# Antibody side chains at a helical face of the ANKHD1 KH domain

The KH domain of human ankyrin repeat and KH domain-containing protein 1 (ANKHD1) presents a chemically mixed, largely helical surface. Aliphatic side chains and a tyrosine lie among amides, carboxylates and arginines, so a binder must cover the greasy patches without burying polar groups unpaired. Here, mutations in an antibody Fv were tested as successive variants, each built on and compared with the incumbent, the best design so far. All structures were modelled, and every outcome is a prediction from the computed interface rather than a measurement.

Target sequence: RRSKKLSVPASVVSRIMGRGGCNITAIQDVTGAHIDVDKQKDKNGERMITIRGGTESTRYAVQLI

Starting Fv: VH: DVQLQESGPGLVKPSQSLSLTCTVTGYSIAFLILDNWIRQFPGNELEWMGYITNSGSTYYNPSLKSRISITRDTSKNQFFLQLNPVTTEDTATYYCARMEFGEFITVYWGQGTLVTVSA VL: DIKMTQSPSLMSASPGEKVTMTCSASSSIRNVYWYQQKPRSSPKPWIYLTSNLASGVPARFSGSGSGTSYSLTISSMEAEDAATYYCQQYKSRGSTFGAGTKLEIK

The prefixes H: and L: denote the heavy and light chains, and unprefixed residues belong to the target. Numbering is sequential along each chain rather than following an antibody scheme.

## 1. Heavy-chain positions 51 and 102

H:Tyr51→Asn/H:Gly102→Ser scored above the starting design and became the incumbent. In CDR-H2, the smaller asparagine kept the hydrogen bond to Tyr60 but gave up the ring's packing. In CDR-H3, serine preserved the backbone bond to Asn23. H:Ser55 gained hydrogen bonding to Gln63, and H:Leu34 replaced H:Leu32 against Leu64. Removing bulk may have let CDR-H2 settle closer, although neither mutation was tested alone.

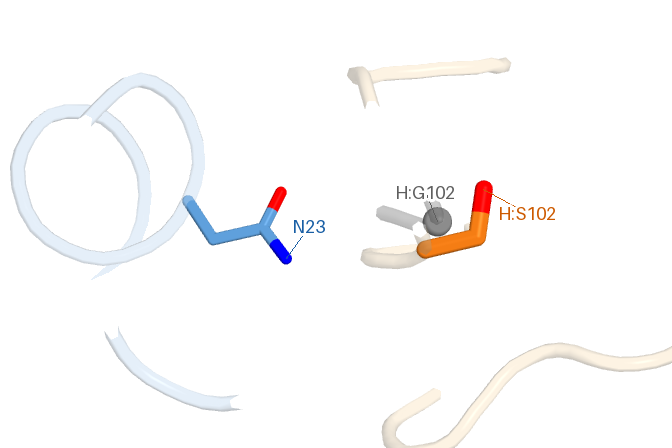
H:Gly102→Ser beside Asn23, with the old side chain gray, the new one orange and target residues blue. The close-ups each come from a single predicted structure, whose polar contacts are dashed; the description keeps to bonds found in a majority of the models.

## 2. Heavy-chain position 34, light-chain positions 31 and 49

Predicted affinity decreased with H:Leu34→Ile/L:Asn31→Leu/L:Leu49→Met. The isoleucine contacted Val30 instead of Leu64, and the methionine retained Cys22 but lost Thr25 and Ala26. L:Leu31 covered those two residues, but could not replace asparagine's hydrogen bond to Asp29. Depriving that carboxylate of a donor plausibly contributed, as did lost CDR-H2 bonds to Tyr60 and Gln63.

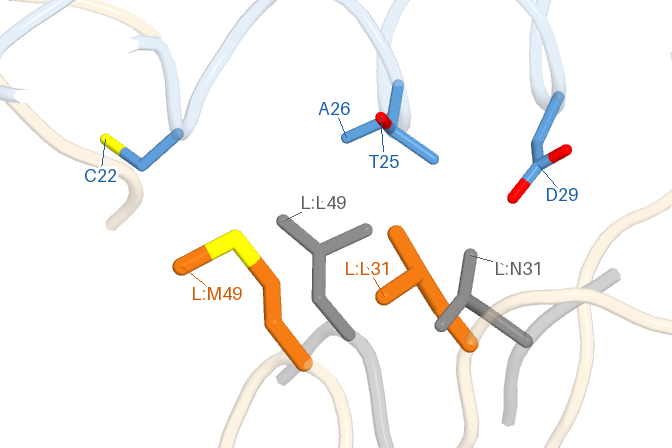
L:Leu49→Met and L:Asn31→Leu with Cys22, Thr25, Ala26 and Asp29.

## 3. Heavy-chain positions 102 and 105

H:Ser102→Asp/H:Ile105→Arg ranked worse than the incumbent. Aspartate maintained the backbone bond to Asn23. Isoleucine, however, had rested against Cys22, Asn23 and Ala26, whereas arginine reached only Ala26. Neither new charge found a salt bridge, suggesting that this uncharged patch offered little return for the cost of desolvating them.

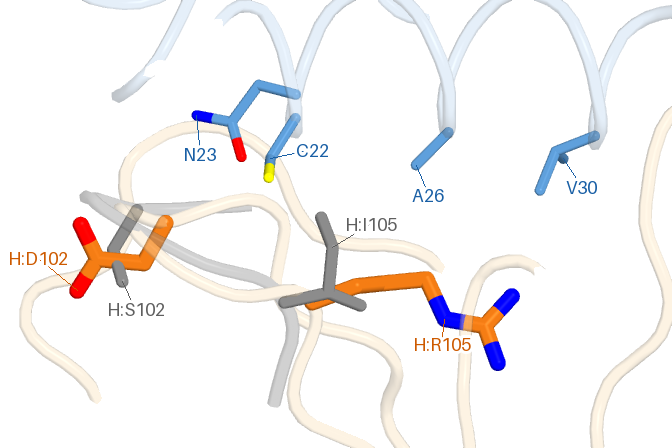
H:Ile105→Arg and H:Ser102→Asp near Cys22, Asn23 and Ala26.

## 4. Heavy-chain positions 34 and 59

H:Leu34→Gly/H:Tyr59→His scored far below the incumbent, and the complex could not be modelled reliably. The original residues had contacted Leu64 and Tyr60, respectively. Glycine removes a hydrophobic side chain and loosens the backbone, while histidine is smaller and more polar than tyrosine. Both may have undermined the grip on that helix, but no dependable contacts were available to check this.

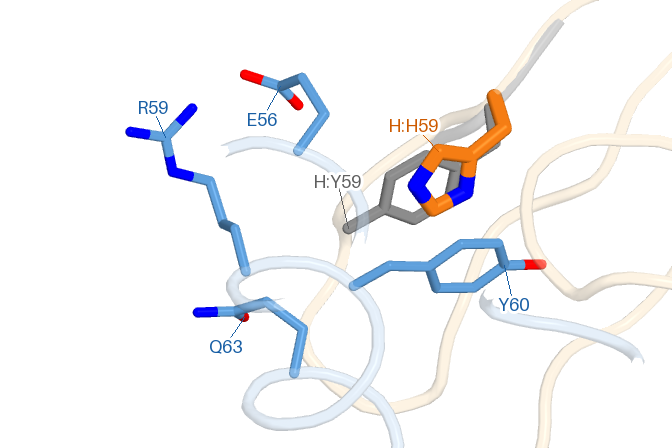
H:Tyr59→His laid onto the incumbent's pose, near Glu56, Arg59, Tyr60 and Gln63.

## 5. Heavy-chain position 101, light-chain position 90

With H:Phe101→Tyr/L:Tyr90→Asn, predicted affinity fell. Phenylalanine had spanned Asn23, Ala26 and Ile27; tyrosine lost Ile27, perhaps because its hydroxyl suited that nonpolar neighbour poorly. In CDR-L3, the short asparagine only grazed Asp29 and Val30, which the ring had covered. H:Met99 also left Val30, further thinning the packing there.

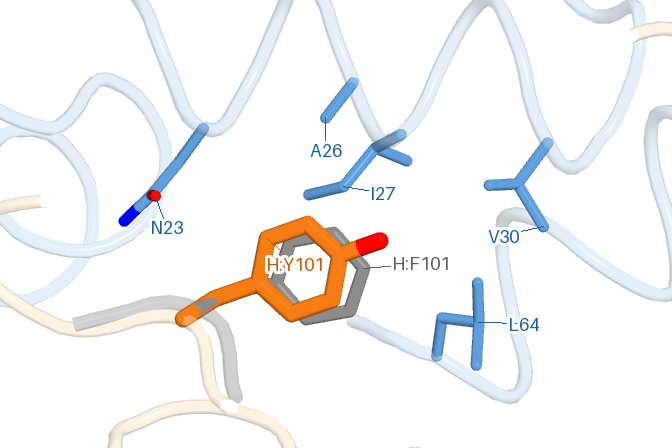
H:Phe101→Tyr with Asn23, Ala26 and Ile27.

## 6. Heavy-chain positions 34 and 51

The variant H:Leu34→Phe/H:Asn51→Ser ranked worse. Like isoleucine before it, phenylalanine lay against Val30 rather than Leu64, although H:Leu32 took over the latter contact. Serine made no persistent contact and was probably too short to reproduce asparagine's hydrogen bond to Tyr60.

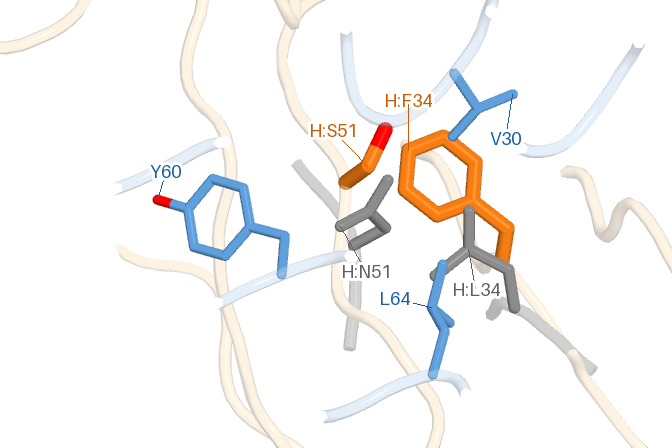
H:Leu34→Phe and H:Asn51→Ser with Val30, Tyr60 and Leu64.

## 7. Heavy-chain position 101, light-chain positions 31 and 93

H:Phe101→Leu/L:Asn31→Asp/L:Arg93→Lys scored below the incumbent. Leucine kept Asn23 and Ile27 but lost Ala26. Lysine preserved arginine's packing on Glu56 and Tyr60 and added a salt bridge to Glu56. The likeliest liability was L:Asp31, which replaced a hydrogen-bond donor with a negative charge beside Asp29.

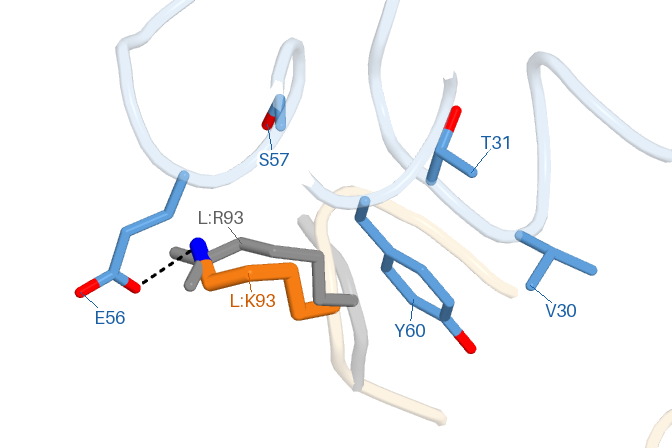
L:Arg93→Lys near Glu56 and Tyr60.

## 8. Heavy-chain position 57, light-chain positions 31 and 90

A decrease in predicted affinity followed H:Ser57→Ile/L:Asn31→Ala/L:Tyr90→Leu. Isoleucine traded serine's hydrogen bond to Gln63 for packing on Tyr60, alanine lost the bond to Asp29, and leucine merely brushed Asp29 and Val30. The Fv shifted on the target, and H:Asn51 no longer bonded to Tyr60. The lost polar groups may have helped to fix its orientation.

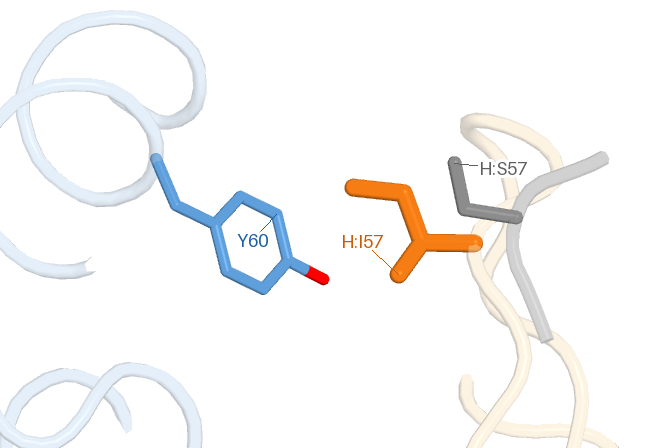
H:Ser57→Ile beside Tyr60, with the incumbent laid onto the new pose.

## 9. Heavy-chain position 103, light-chain position 31

H:Glu103→Tyr/L:Asn31→Ile ranked worse than the incumbent. Glutamate had engaged the loop residue Arg19 through packing, a salt bridge and a backbone hydrogen bond; tyrosine abandoned these for contact with Ser14. L:Ile31 lay against Thr25 and Ala26 without bonding to Asp29. Nonpolar contact apparently compensated poorly for leaving two charged target residues less well paired.

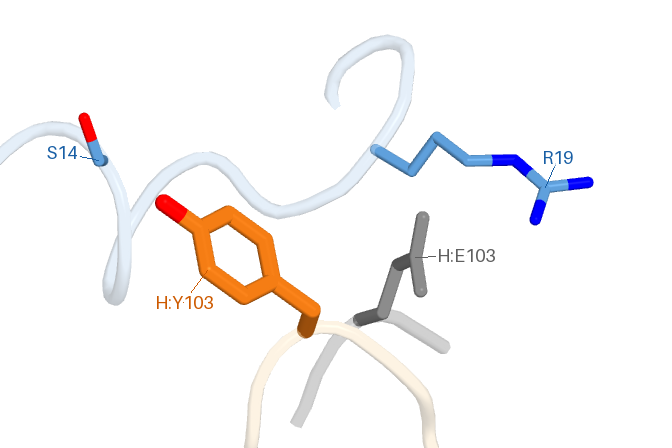
H:Glu103→Tyr with Ser14 and Arg19.

## 10. Heavy-chain positions 31 and 101

For H:Phe31→Tyr/H:Phe101→Thr, predicted affinity decreased. In CDR-H1, tyrosine kept Arg15 and added Ile16. Threonine formed a hydrogen bond to Asn23 but relinquished Ala26 and Ile27. Each replacement of H:Phe101 had now covered less of this helix, suggesting that the phenyl ring fitted it particularly well.

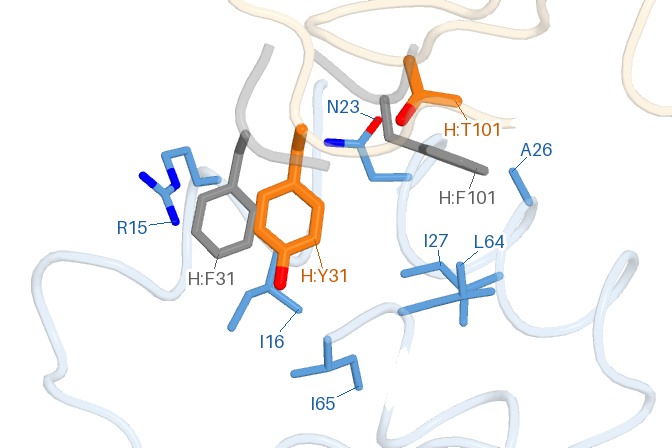
H:Phe31→Tyr and H:Phe101→Thr with Arg15, Ile16, Asn23, Ala26 and Ile27.

## 11. Heavy-chain position 59, light-chain position 33

H:Tyr59→Phe/L:Tyr33→Val scored below the incumbent. Phenylalanine still lay against Tyr60, but valine, lacking tyrosine's reach and hydroxyl, lost the hydrogen bond to Asp29. The binding pose moved, and CDR-H2 bonds to Tyr60 and the Gln63 backbone disappeared. Asp29 again seemed to help position the Fv.

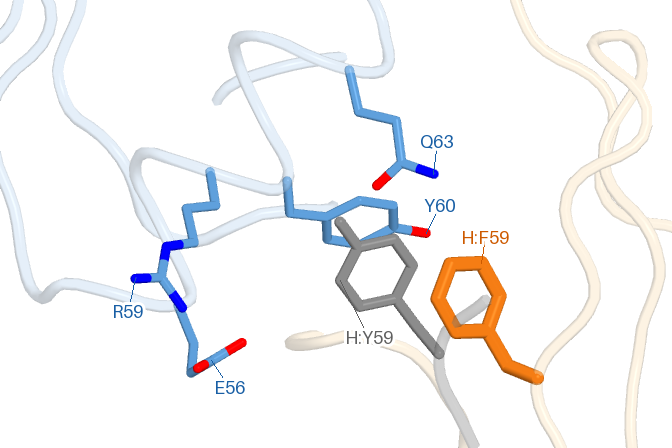
H:Tyr59→Phe near Glu56, Arg59, Tyr60 and Gln63.

## 12. Heavy-chain positions 57 and 59

The pairing H:Ser57→Arg/H:Tyr59→Phe also ranked worse. Phenylalanine again maintained contact with Tyr60. The new arginine formed a salt bridge with Glu56, but approached the target's Arg59 and lacked serine's hydrogen bond to Gln63. Repulsion may have offset the ion pair, and H:Leu34 also lost Leu64.

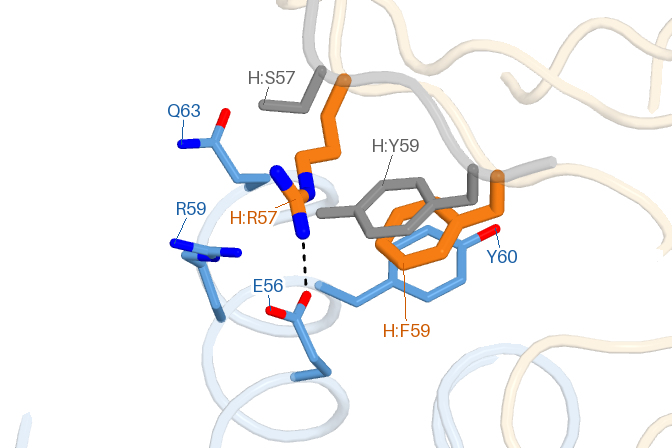
H:Ser57→Arg and H:Tyr59→Phe with Glu56, Arg59, Tyr60 and Gln63.

## 13. Heavy-chain positions 31 and 53, light-chain position 93

Predicted affinity decreased sharply with H:Phe31→Tyr/H:Thr53→Asp/L:Arg93→Leu, and no trustworthy pose emerged. Aspartate introduced charge where threonine had touched Tyr60 and Leu64, while leucine removed the positive charge beside Glu56. Both are plausible causes, though unverified. H:Tyr31, replacing the ring against Arg15, had permitted a modelled interface in variant 10.

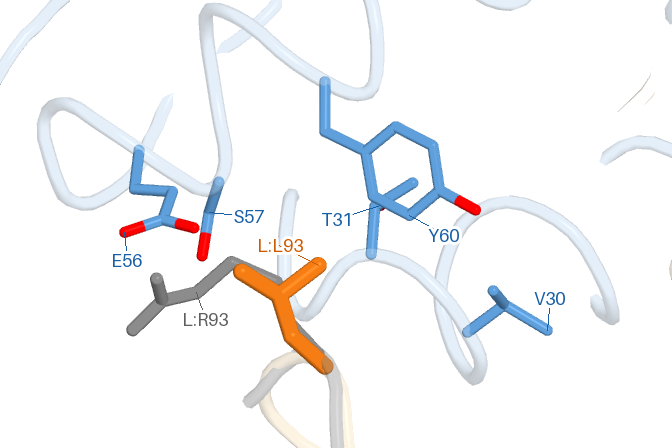
L:Arg93→Leu with Val30, Thr31, Glu56, Ser57 and Tyr60.

## 14. Light-chain positions 49, 91 and 95

L:Leu49→Val/L:Lys91→Arg/L:Ser95→Arg ranked better and became the incumbent. Valine kept Thr25 and Ala26, while L:Tyr48 took over Cys22. L:Arg91 made no lasting contact, where lysine had only skimmed Asp29. Unlike the short serine, L:Arg95 reached the target and hydrogen-bonded to the Val30 backbone. A cationic donor suits a carbonyl near a helix's C-terminal end, making this a plausible, though not isolated, source of the gain.

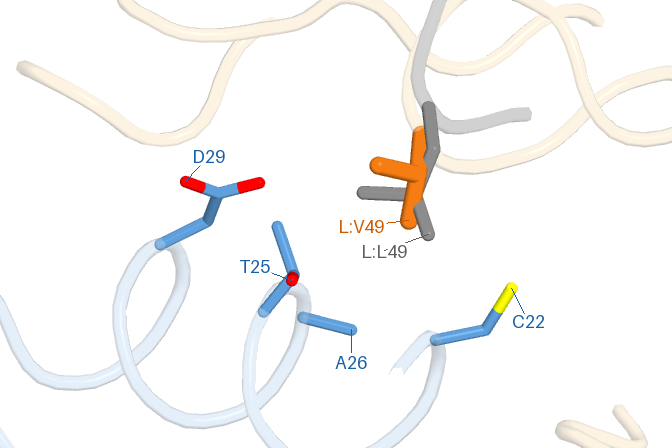
L:Leu49→Val with Cys22, Thr25, Ala26 and Asp29.

## 15. Heavy-chain positions 51, 59 and 104

H:Asn51→Gly/H:Tyr59→Trp/H:Phe104→Tyr scored below the new incumbent. Tryptophan extended its packing from Tyr60 to Val30 and Leu64, and exchanged a hydrogen bond to Arg59 for one to Gln63. Position 104 stayed marginal to Asn23. Glycine forfeited the bond to Tyr60, and H:Ser55 lost one to Gln63; these losses may have outweighed the broader packing.

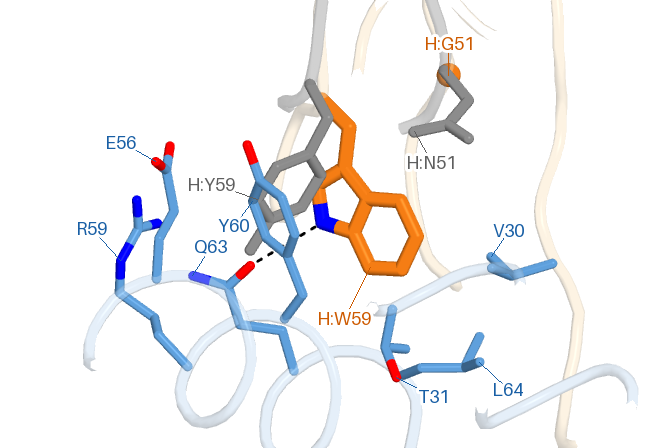
H:Tyr59→Trp and H:Asn51→Gly with Val30, Tyr60, Gln63 and Leu64.

## 16. Light-chain positions 30, 33 and 93

The combination L:Arg30→Leu/L:Tyr33→Pro/L:Arg93→Ile ranked far worse. None of the new residues held a stable contact. Previously, L:Arg30 had skirted Gln28, Asp29, Gly32 and Ala33, L:Tyr33 had covered Ala26 and bonded to Asp29, and L:Arg93 had rested on Tyr60. Stripping out these donors and charges probably loosened the light chain's hold, and proline may also have distorted CDR-L1.

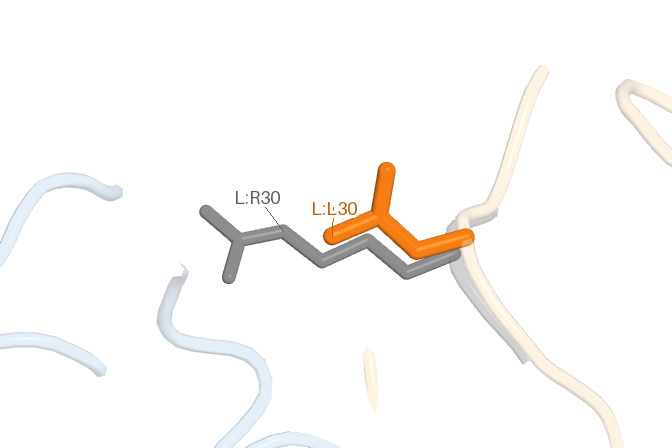
L:Arg30→Leu with the incumbent laid onto the new pose, where no target residue is near enough to be drawn.

## 17. Heavy-chain positions 31 and 53

Predicted affinity increased with H:Phe31→Trp/H:Thr53→Ser, which became the incumbent. Phenylalanine had contacted only Arg15; tryptophan also covered Ile16 and Ile27 and hydrogen-bonded to the Arg15 backbone. Serine gave up threonine's packing on Tyr60 and Gln63, while H:Leu32 moved onto Ile27 and Leu64. The indole, combining a broad nonpolar face with a donor, was the likelier contributor, although it was not tested alone.

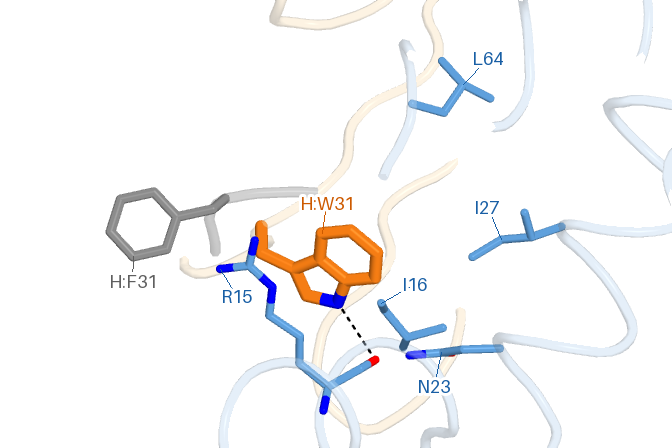
H:Phe31→Trp with Arg15, Ile16 and Ile27.

## 18. Heavy-chain positions 57 and 59

H:Ser57→Ala/H:Tyr59→Arg scored about level with the incumbent, which was retained. Alanine lost the hydrogen bond to Gln63 but lay against Tyr60 and Gln63, while H:Ser55 gained a bond to the Gln63 backbone. Arginine preserved the packing on Tyr60, suggesting that an aromatic ring was not essential there.

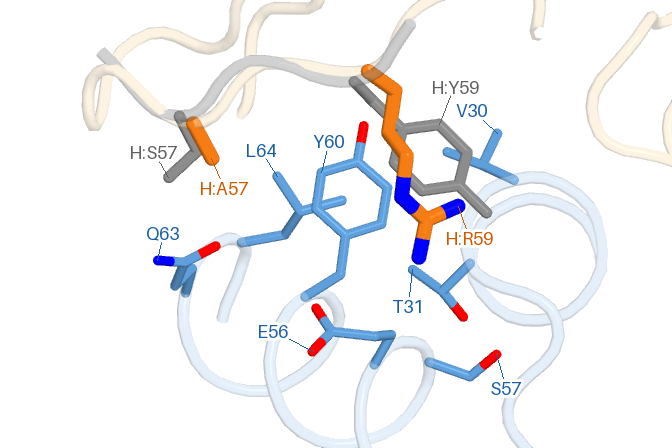
H:Tyr59→Arg and H:Ser57→Ala near Glu56, Tyr60 and Gln63.

## The final design and the requirements of the site

Variant 17 was the best overall, carrying the mutations of variants 1, 14 and 17. It ranked far better than the starting Fv, and its interface was predicted with confidence.

Final Fv: VH: DVQLQESGPGLVKPSQSLSLTCTVTGYSIAWLILDNWIRQFPGNELEWMGNISNSGSTYYNPSLKSRISITRDTSKNQFFLQLNPVTTEDTATYYCARMEFSEFITVYWGQGTLVTVSA VL: DIKMTQSPSLMSASPGEKVTMTCSASSSIRNVYWYQQKPRSSPKPWIYVTSNLASGVPARFSGSGSGTSYSLTISSMEAEDAATYYCQQYRSRGRTFGAGTKLEIK

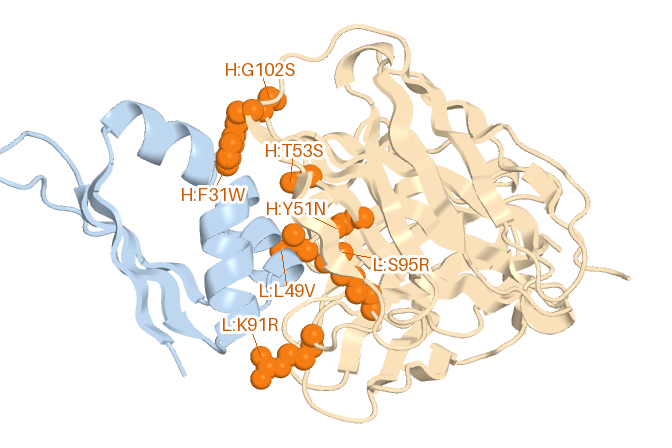
The final complex, with the target pale blue, the binder pale orange and side chains that differ from the start as orange spheres.

The predictions favoured a hydrophobic centre supplied by the heavy chain: H:Trp31 over Arg15, Ile16 and Ile27, H:Leu32 and H:Leu34 against Ile27, Val30 and Leu64, and H:Phe101 and H:Ile105 along the helix from Cys22 to Ile27. Beside it, they favoured H:Asn51 bonding to Tyr60, a small residue at heavy-chain position 57 near Gln63, and H:Glu103 at Arg19.

On the light chain, the favoured pattern was rich in donors. L:Asn31 and L:Tyr33 bonded to Asp29, L:Tyr90 covered Asp29 and Val30, and L:Val49 lay on Thr25 and Ala26. L:Arg30 and L:Arg95 reached the target backbone between Gln28 and Ala33, and L:Arg93 paired with Glu56.

Because mutations were always combined, these preferences remain inferences. Taken together, the predictions argued against like charges beside Asp29 or Arg59, new charges on nonpolar patches, less hydrophobic cover from heavy-chain positions 34 and 101, and replacing the light chain's donors with hydrocarbon.